Interviewer: A tryptophan stands out at this site, in a target strand that pairs with a strand of our 73-residue minibinder. The target is a PrcB C-terminal domain-containing protein from Methylomonas methanica, or possibly one domain of it.

Target sequence: MSAISVILVIFTASDTYASQPDLGAIQHRFVEMGVGVERHHINSEEQWRAFWARFAMSDPPNIDFRNNDILVVLGGTQGSGGYSIHIKDVDSRPHRTVVRLLVCHPPKDSTEVTEVTSPYDVVLAPKLATPIDWITIEGCNQ

Starting binder: GMKKYKVDADIDGVIVPLPVEANENYDLDDIVDDIIDVVRDNVDGDKDYTVVVALYDEDGNLLKEKQVEIKKR

A model of the two together, with the target as the first chain:
Amino acid sequence: MSAISVILVIFTASDTYASQPDLGAIQHRFVEMGVGVERHHINSEEQWRAFWARFAMSDPPNIDFRNNDILVVLGGTQGSGGYSIHIKDVDSRPHRTVVRLLVCHPPKDSTEVTEVTSPYDVVLAPKLATPIDWITIEGCNQ
Amino acid sequence: GMKKYKVDADIDGVIVPLPVEANENYDLDDIVDDIIDVVRDNVDGDKDYTVVVALYDEDGNLLKEKQVEIKKR
Repeated sequence: MSAISVILVIFTASDTYASQPDLGAIQHRFVEMGVGVERHHINSEEQWRAFWARFAMSDPPNIDFRNNDILVVLGGTQGSGGYSIHIKDVDSRPHRTVVRLLVCHPPKDSTEVTEVTSPYDVVLAPKLATPIDWITIEGCNQ
Repeated sequence: GMKKYKVDADIDGVIVPLPVEANENYDLDDIVDDIIDVVRDNVDGDKDYTVVVALYDEDGNLLKEKQVEIKKR
């Protein structure tokens, strides 16, 4: 098995969290506004409404913040497709939470793509201990 | 705040650059172990691998280095 095959296998990513909040109503605004890289721990309705209000006048989906938190990550606005960002692991501990992110880049040999994109990921989590410690590992290829 | 690192994962002689960004108080040994876990989870299980993870600061100073043997599955 070649080293190139190992590289491709290492960075295949999936964001298959069940019951994640639906950002469909606002996600087009990430590109339109040219958002940067952002990491959000949303633990109240007020924080959720403040985040949503940056992008839409509509109400956000209802979330029970007594029992849940939201993690939203924005990968920043990119000049091409092929980028993705994934919340790979949420390791909840009594006095802190570790959130592990993976950022994937388009393959080196991809053709020129002029489509502007803004990758993101979102998960619904149980209430998380603070502080949140983030680690982002970059370099996976699609 | 956040701090950036340069990481090289040497997988049987093939260098894979894996830049890392983490909170500034994130333990460096934990970063290296997280990278090793990523490599372990993603290599083919068809043979043994020797993996050397080298963690550098932004100035190129070596901060940590760890070698592991990942056994055939």

What kind of evidence do we have?

Designer: The structures and binding outcomes here all come from a predictive model, and none is a measurement.

Interviewer: What does Asn42Gln do in the binder's helix?

Designer: It comes out far ahead of the start in the prediction. Asn42 lies against the target's Val9 and Ile10, hydrogen bonding to the latter's backbone, while the longer glutamine meets target Cys140. The pose shifts too. The binder's second strand gives up contacts with target Ala3, Ile7 and Phe11, binder Leu18 reaches target Gly139, binder Asp34 reaches target Ile135, and binder Asp41 forms a salt bridge with target Lys88. The gain probably reflects this whole rearrangement. Gln42 is carried forward.

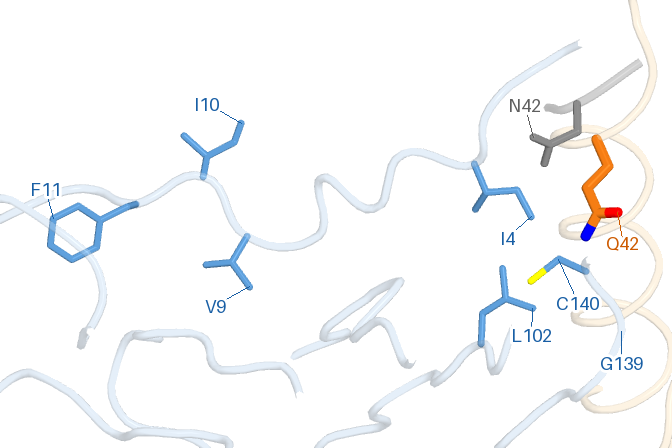
Asn42Gln, with the old side chain gray, the new one orange and target residues blue, including Val9, Ile10 and Cys140. The close-ups each come from a single predicted structure, whose polar contacts are dashed; only those that persist from model to model count as bonds in the text.

Interviewer: How about Ala22Leu, in the second strand?

Designer: That variant falls far behind the best design so far. Ala22 rests its methyl group on the target's Ile135, and with leucine the model cannot place the binder reliably. The space there seems to suit a small side chain, so alanine stays.

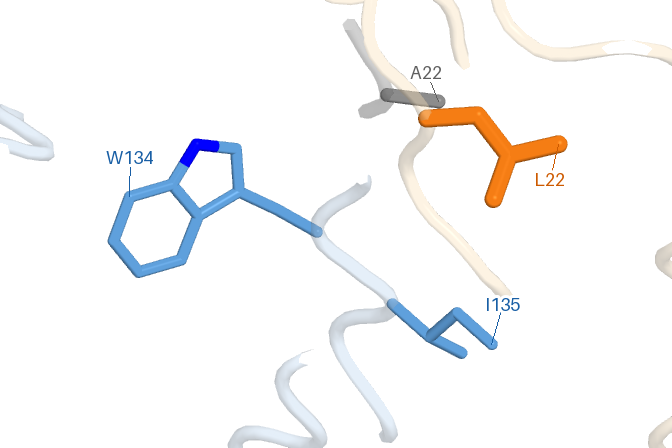
Ala22Leu beside target Trp134 and Ile135.

Interviewer: And Pro19Val, on the same strand?

Designer: It comes out behind and is dropped. Valine keeps the backbone hydrogen bond with target Glu138 but loses proline's packing against it. Further along, binder Asn23 loses its hydrogen bonds to target Trp134 and its contact with target Asp133. The branched side chain may disturb how the paired strands lie together.

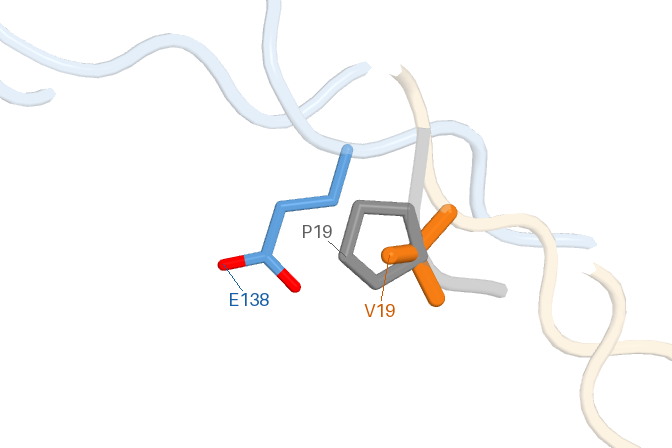
Pro19Val beside target Glu138.

Interviewer: What happens with Leu18Phe+Gln42Arg?

Designer: The prediction puts it far behind. Before the change, binder Leu18 and Gln42 touch Gly139 and Cys140, respectively, in a target loop. Afterward, no dependable pose emerges. Both replacements are larger and could crowd that loop, but their effects cannot be separated. Neither is kept.

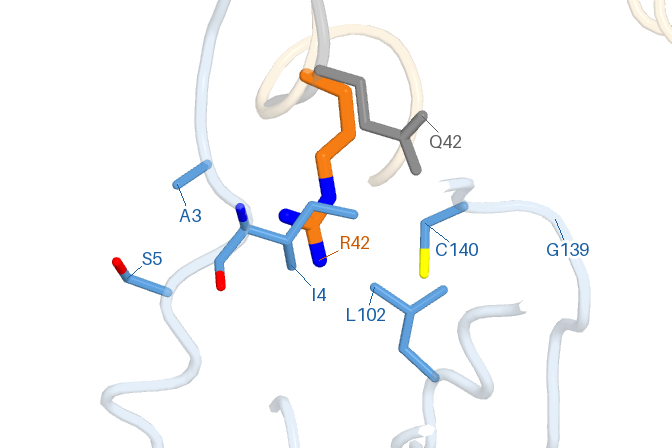
Gln42Arg, with the variant laid onto the earlier design's pose, near target Leu102, Gly139 and Cys140.

Interviewer: Where does Pro19Lys+Thr50Asp land?

Designer: Ahead, and it becomes the best design so far. Lys19 retains the backbone bond to target Glu138 without proline's packing. Position 50, in the binder's third strand, has no lasting target contact with either side chain, and binder Val20 loses its contact with target Ile137. These contacts do not explain the gain, and neither mutation can claim it alone.

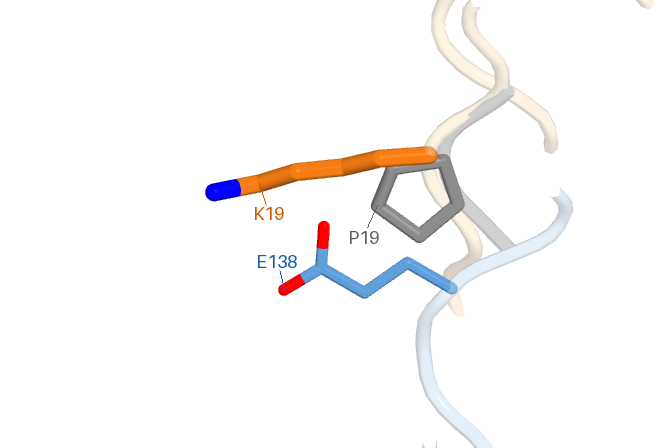
Pro19Lys beside target Glu138, with the old binder laid onto the new pose.

Interviewer: What about Met2Lys+Asn23Asp?

Designer: It trails by a wide margin and is set aside. Met2, in the binder's first strand, only grazes target Arg39 and Trp134, and lysine grazes just the tryptophan. Binder Asn23 sits against target Asp133 and hydrogen bonds to the Trp134 backbone. Aspartate loses those bonds and brings a negative charge close to Asp133, while binder Ile31 parts from target Ile135. Repulsion is a plausible cause, though this pair does not isolate it.

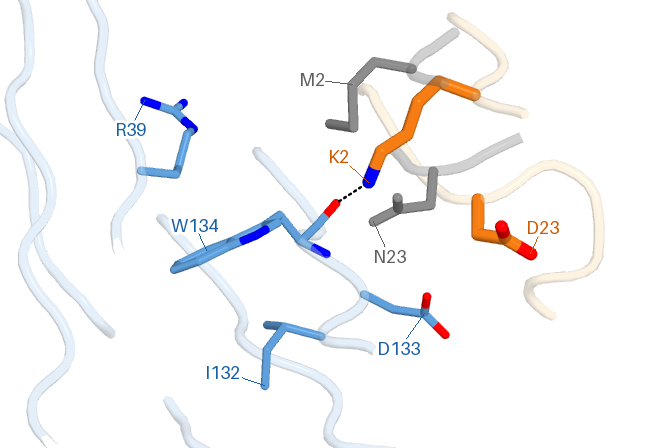
Met2Lys+Asn23Asp with target Arg39, Asp133 and Trp134.

Interviewer: How does Lys19Ala+Val38Leu compare?

Designer: It comes out about level, so the best design so far stands. Ala19 still bonds to target Glu138, since that interaction uses the backbone. In the helix, Val38 touches target Lys88 and Leu102, whereas leucine touches target Phe11, Leu102 and Ile137. Both positions appear to have some latitude, unless opposite effects cancel.

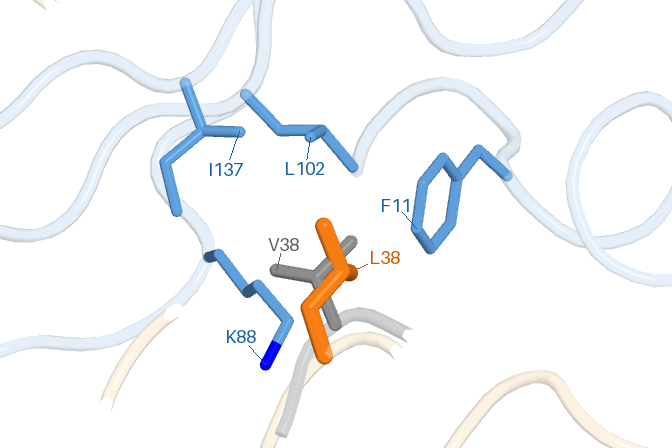
Val38Leu among target Phe11, Lys88, Leu102 and Ile137.

Interviewer: And Lys19Leu+Glu21Ala?

Designer: This one ends up far behind and is discarded. Binder Lys19 and Glu21 make backbone bonds to target Glu138 and Thr136, and Glu21 also forms a salt bridge with target Arg39. The variant has no trustworthy placement. Alanine cannot supply that charge pair, which is a likely cause, although the leucine may contribute.

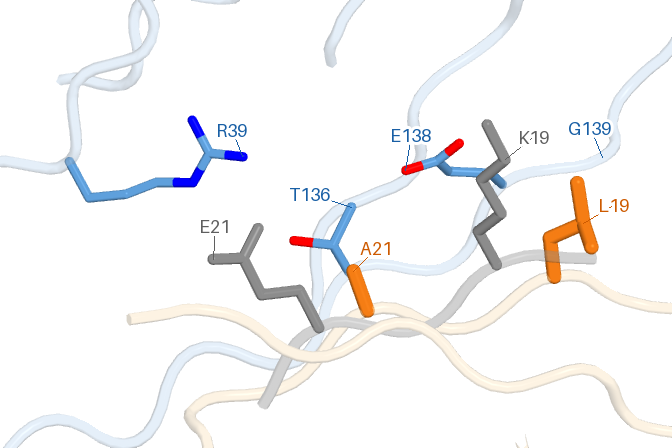
Lys19Leu+Glu21Ala with target Arg39, Thr136 and Glu138.

Interviewer: What does the prediction make of Glu21Ile+Val38Ile?

Designer: It places the variant far behind, and neither mutation stays. The pose is again too uncertain to read. Isoleucine generally suits strands, but at binder position 21 it offers target Arg39 no opposite charge. Extra bulk at position 38, near target Lys88 and Leu102, could also matter.

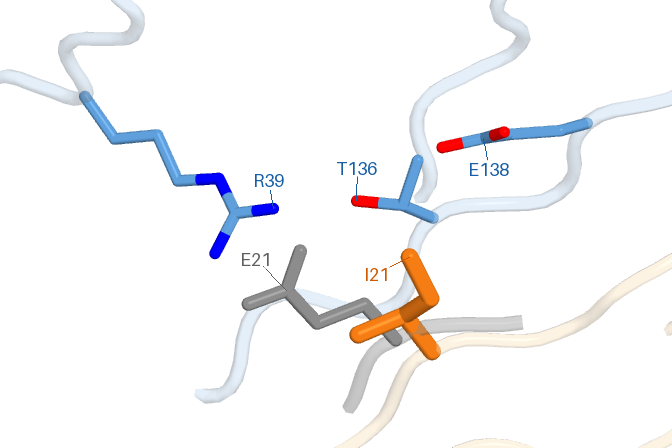
Glu21Ile with target Arg39, Thr136 and Glu138.

Interviewer: How does Ala22Ile fare?

Designer: Far behind, so alanine remains. Isoleucine still touches target Ile135, but binder Val20 no longer does, and binder Asn23 loses its hydrogen bonds to target Trp134. Together with the leucine result, this suggests that a larger side chain at position 22 pries the neighboring residues away from the target.

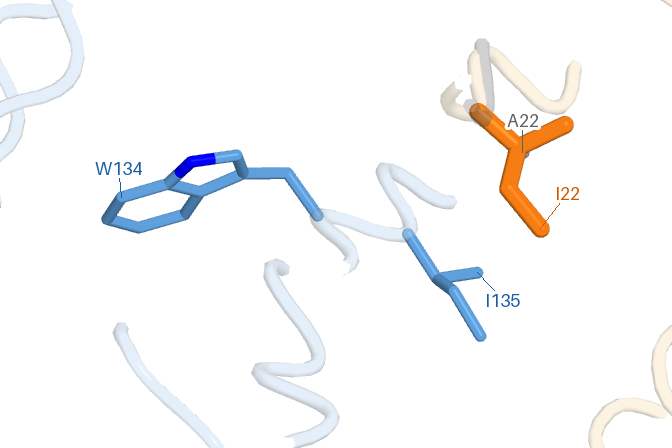
Ala22Ile next to target Trp134 and Ile135.

Interviewer: What comes of Lys19Tyr+Glu21Ser?

Designer: It drops far behind and is not retained. Both positions keep their backbone bonds, but serine lacks the salt bridge to target Arg39. Binder Asn23 also trades its bonds with target Trp134 for a hydrogen bond to target Asp133. Each removal of the charge at position 21 fares badly, which suggests it matters, though another mutation always comes along.

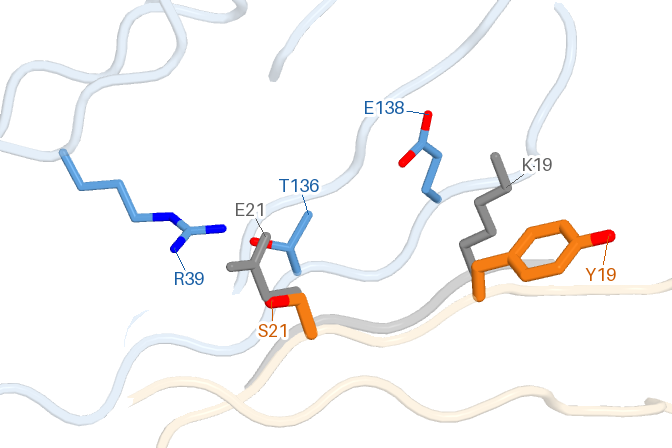
Lys19Tyr+Glu21Ser with target Arg39, Thr136 and Glu138.

Interviewer: And Asn23Asp by itself?

Designer: It comes out far behind, and asparagine stays. Here the hydrogen bonds to target Trp134 survive, yet packing against target Asp133 gives way to a close approach of like charges. Asparagine and aspartate are nearly the same shape, so repulsion is the likeliest explanation, and it fits the earlier paired variant too.

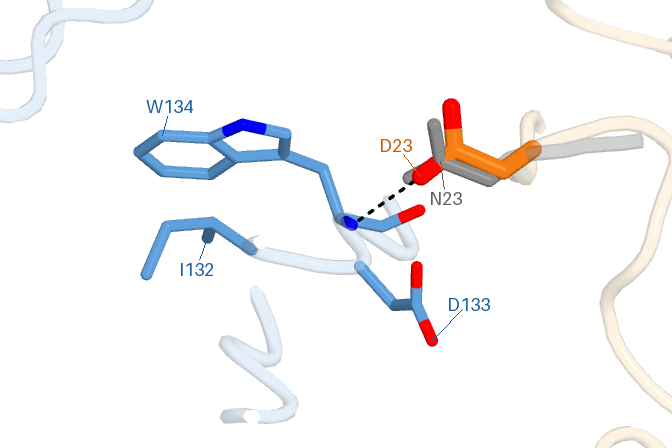
Asn23Asp near target Ile132, Asp133 and Trp134.

Interviewer: In the helix, what does Ile31Met+Ile35Phe do?

Designer: It leaves the design far behind in the prediction and is dropped. Binder Ile31 and Ile35 lie against target Ile135 and Ile137, respectively, and the variant finds no convincing pose. A longer chain and an aromatic ring may not fit between helix and target strand, even though both are hydrophobic. Either could be responsible.

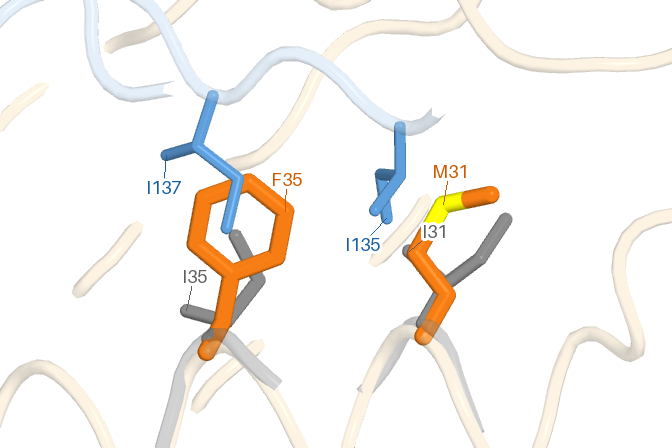
Ile31Met+Ile35Phe, with the variant laid onto the earlier design's pose, beside target Ile135 and Ile137.

Interviewer: What about Met2Phe+Ile35Val?

Designer: That comes out ahead and is now the best design so far. Where methionine only brushes target Arg39 and Trp134, phenylalanine packs against both. An aromatic ring is a good partner for arginine's flat, charged group and for tryptophan's rings. Binder Val35 keeps the contact with target Ile137 using less bulk. The new ring is an appealing explanation, but the credit belongs to the pair.

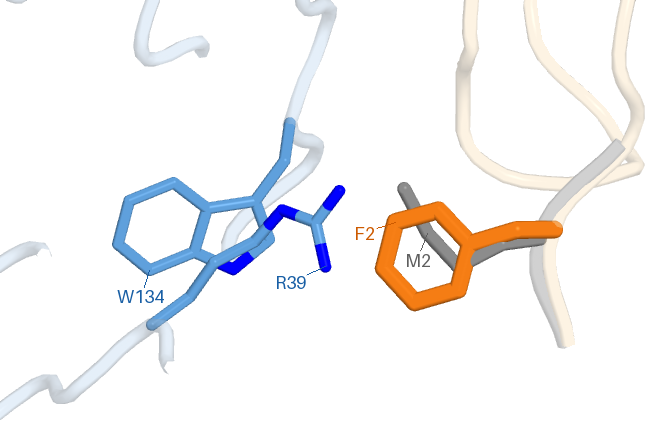
Met2Phe with target Arg39 and Trp134.

Interviewer: How does Leu18Gln+Asp34Trp turn out?

Designer: It lags far behind and is not adopted. Binder position 18 moves from target Gly139 to Ile137. In the helix, tryptophan spreads over target Arg100, Leu101, Ile135, Thr136 and Ile137, but loses aspartate's salt bridge with Arg100. Binder Val38 also comes away from target Lys88, Leu102 and Ile137. The large ring may cost both a charge pair and the helix's fit, though the glutamine could share the blame.

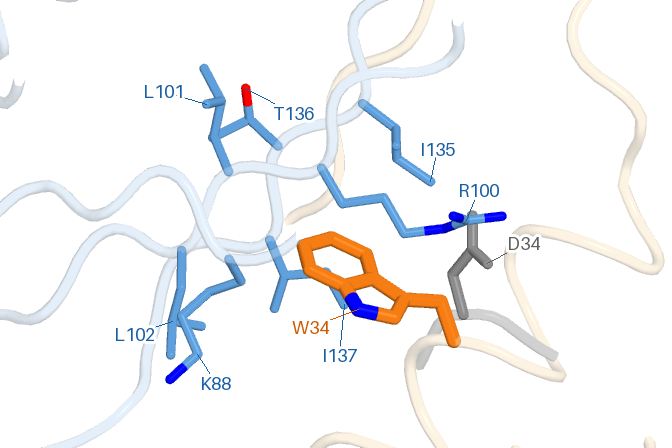
Asp34Trp with target residues including Arg100, Leu102, Ile135 and Ile137.

Interviewer: And Glu21Asp+Tyr26Ala?

Designer: The prediction has it far behind, so neither is kept. Asp21 preserves the salt bridge to target Arg39 and the backbone bond to target Thr136. Tyr26, in a binder loop, covers target Val98, Asp133 and Ile135, whereas alanine makes no consistent contact. Binder Val20, Ile31 and Asp34 all lose touch with target Ile135 as well. Removing the ring probably loosens this cluster, although the shorter acid may also pull on the pose.

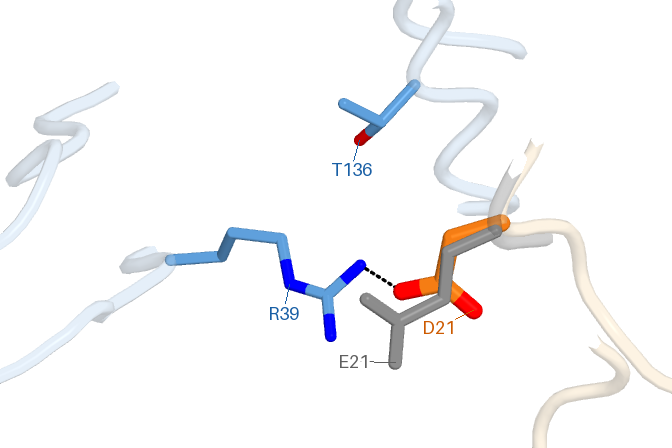
Glu21Asp with target Arg39 and Thr136.

Interviewer: Which design is best overall?

Designer: The one carrying Met2Phe+Pro19Lys+Ile35Val+Asn42Gln+Thr50Asp. It comes out far ahead of the start, and its interface is predicted with confidence.

Final sequence: GFKKYKVDADIDGVIVPLKVEANENYDLDDIVDDVIDVVRDQVDGDKDYDVVVALYDEDGNLLKEKQVEIKKR

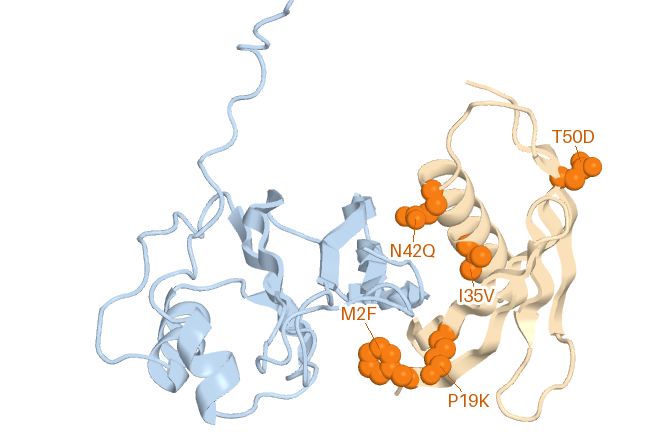
The whole final complex, with the target pale blue, the binder pale orange and side chains that differ from the start as orange spheres.

Interviewer: So what does this target want from a binder?

Designer: The predictions favor a strand that pairs its backbone with target Trp134, Thr136 and Glu138. Along that binder strand, they favor glutamate at 21 facing target Arg39, a small alanine at 22 and neutral asparagine at 23 beside target Asp133. Position 19 bonds through its backbone and appears to accept lysine or alanine, though valine falls behind proline.

Around the strand, they favor covering target Ile135 and Ile137 with the binder's tyrosine at 26 and modest aliphatic side chains at 20, 31, 35 and 38. Binder Asp34 and Asp41 pair with target Arg100 and Lys88, and binder Phe2, favored together with Val35, lies against target Arg39 and Trp134. Glutamine at 42 is favored too, apparently through the pose, since it is not among the final contacts.

The changes to avoid, by these predictions, are bulk at binder position 22 and negative charge at 23. Paired mutations also argue, less directly, against removing the acids at 21 and 34, losing the ring at 26, or putting larger side chains where the helix meets the target's isoleucines at binder positions 31 and 35.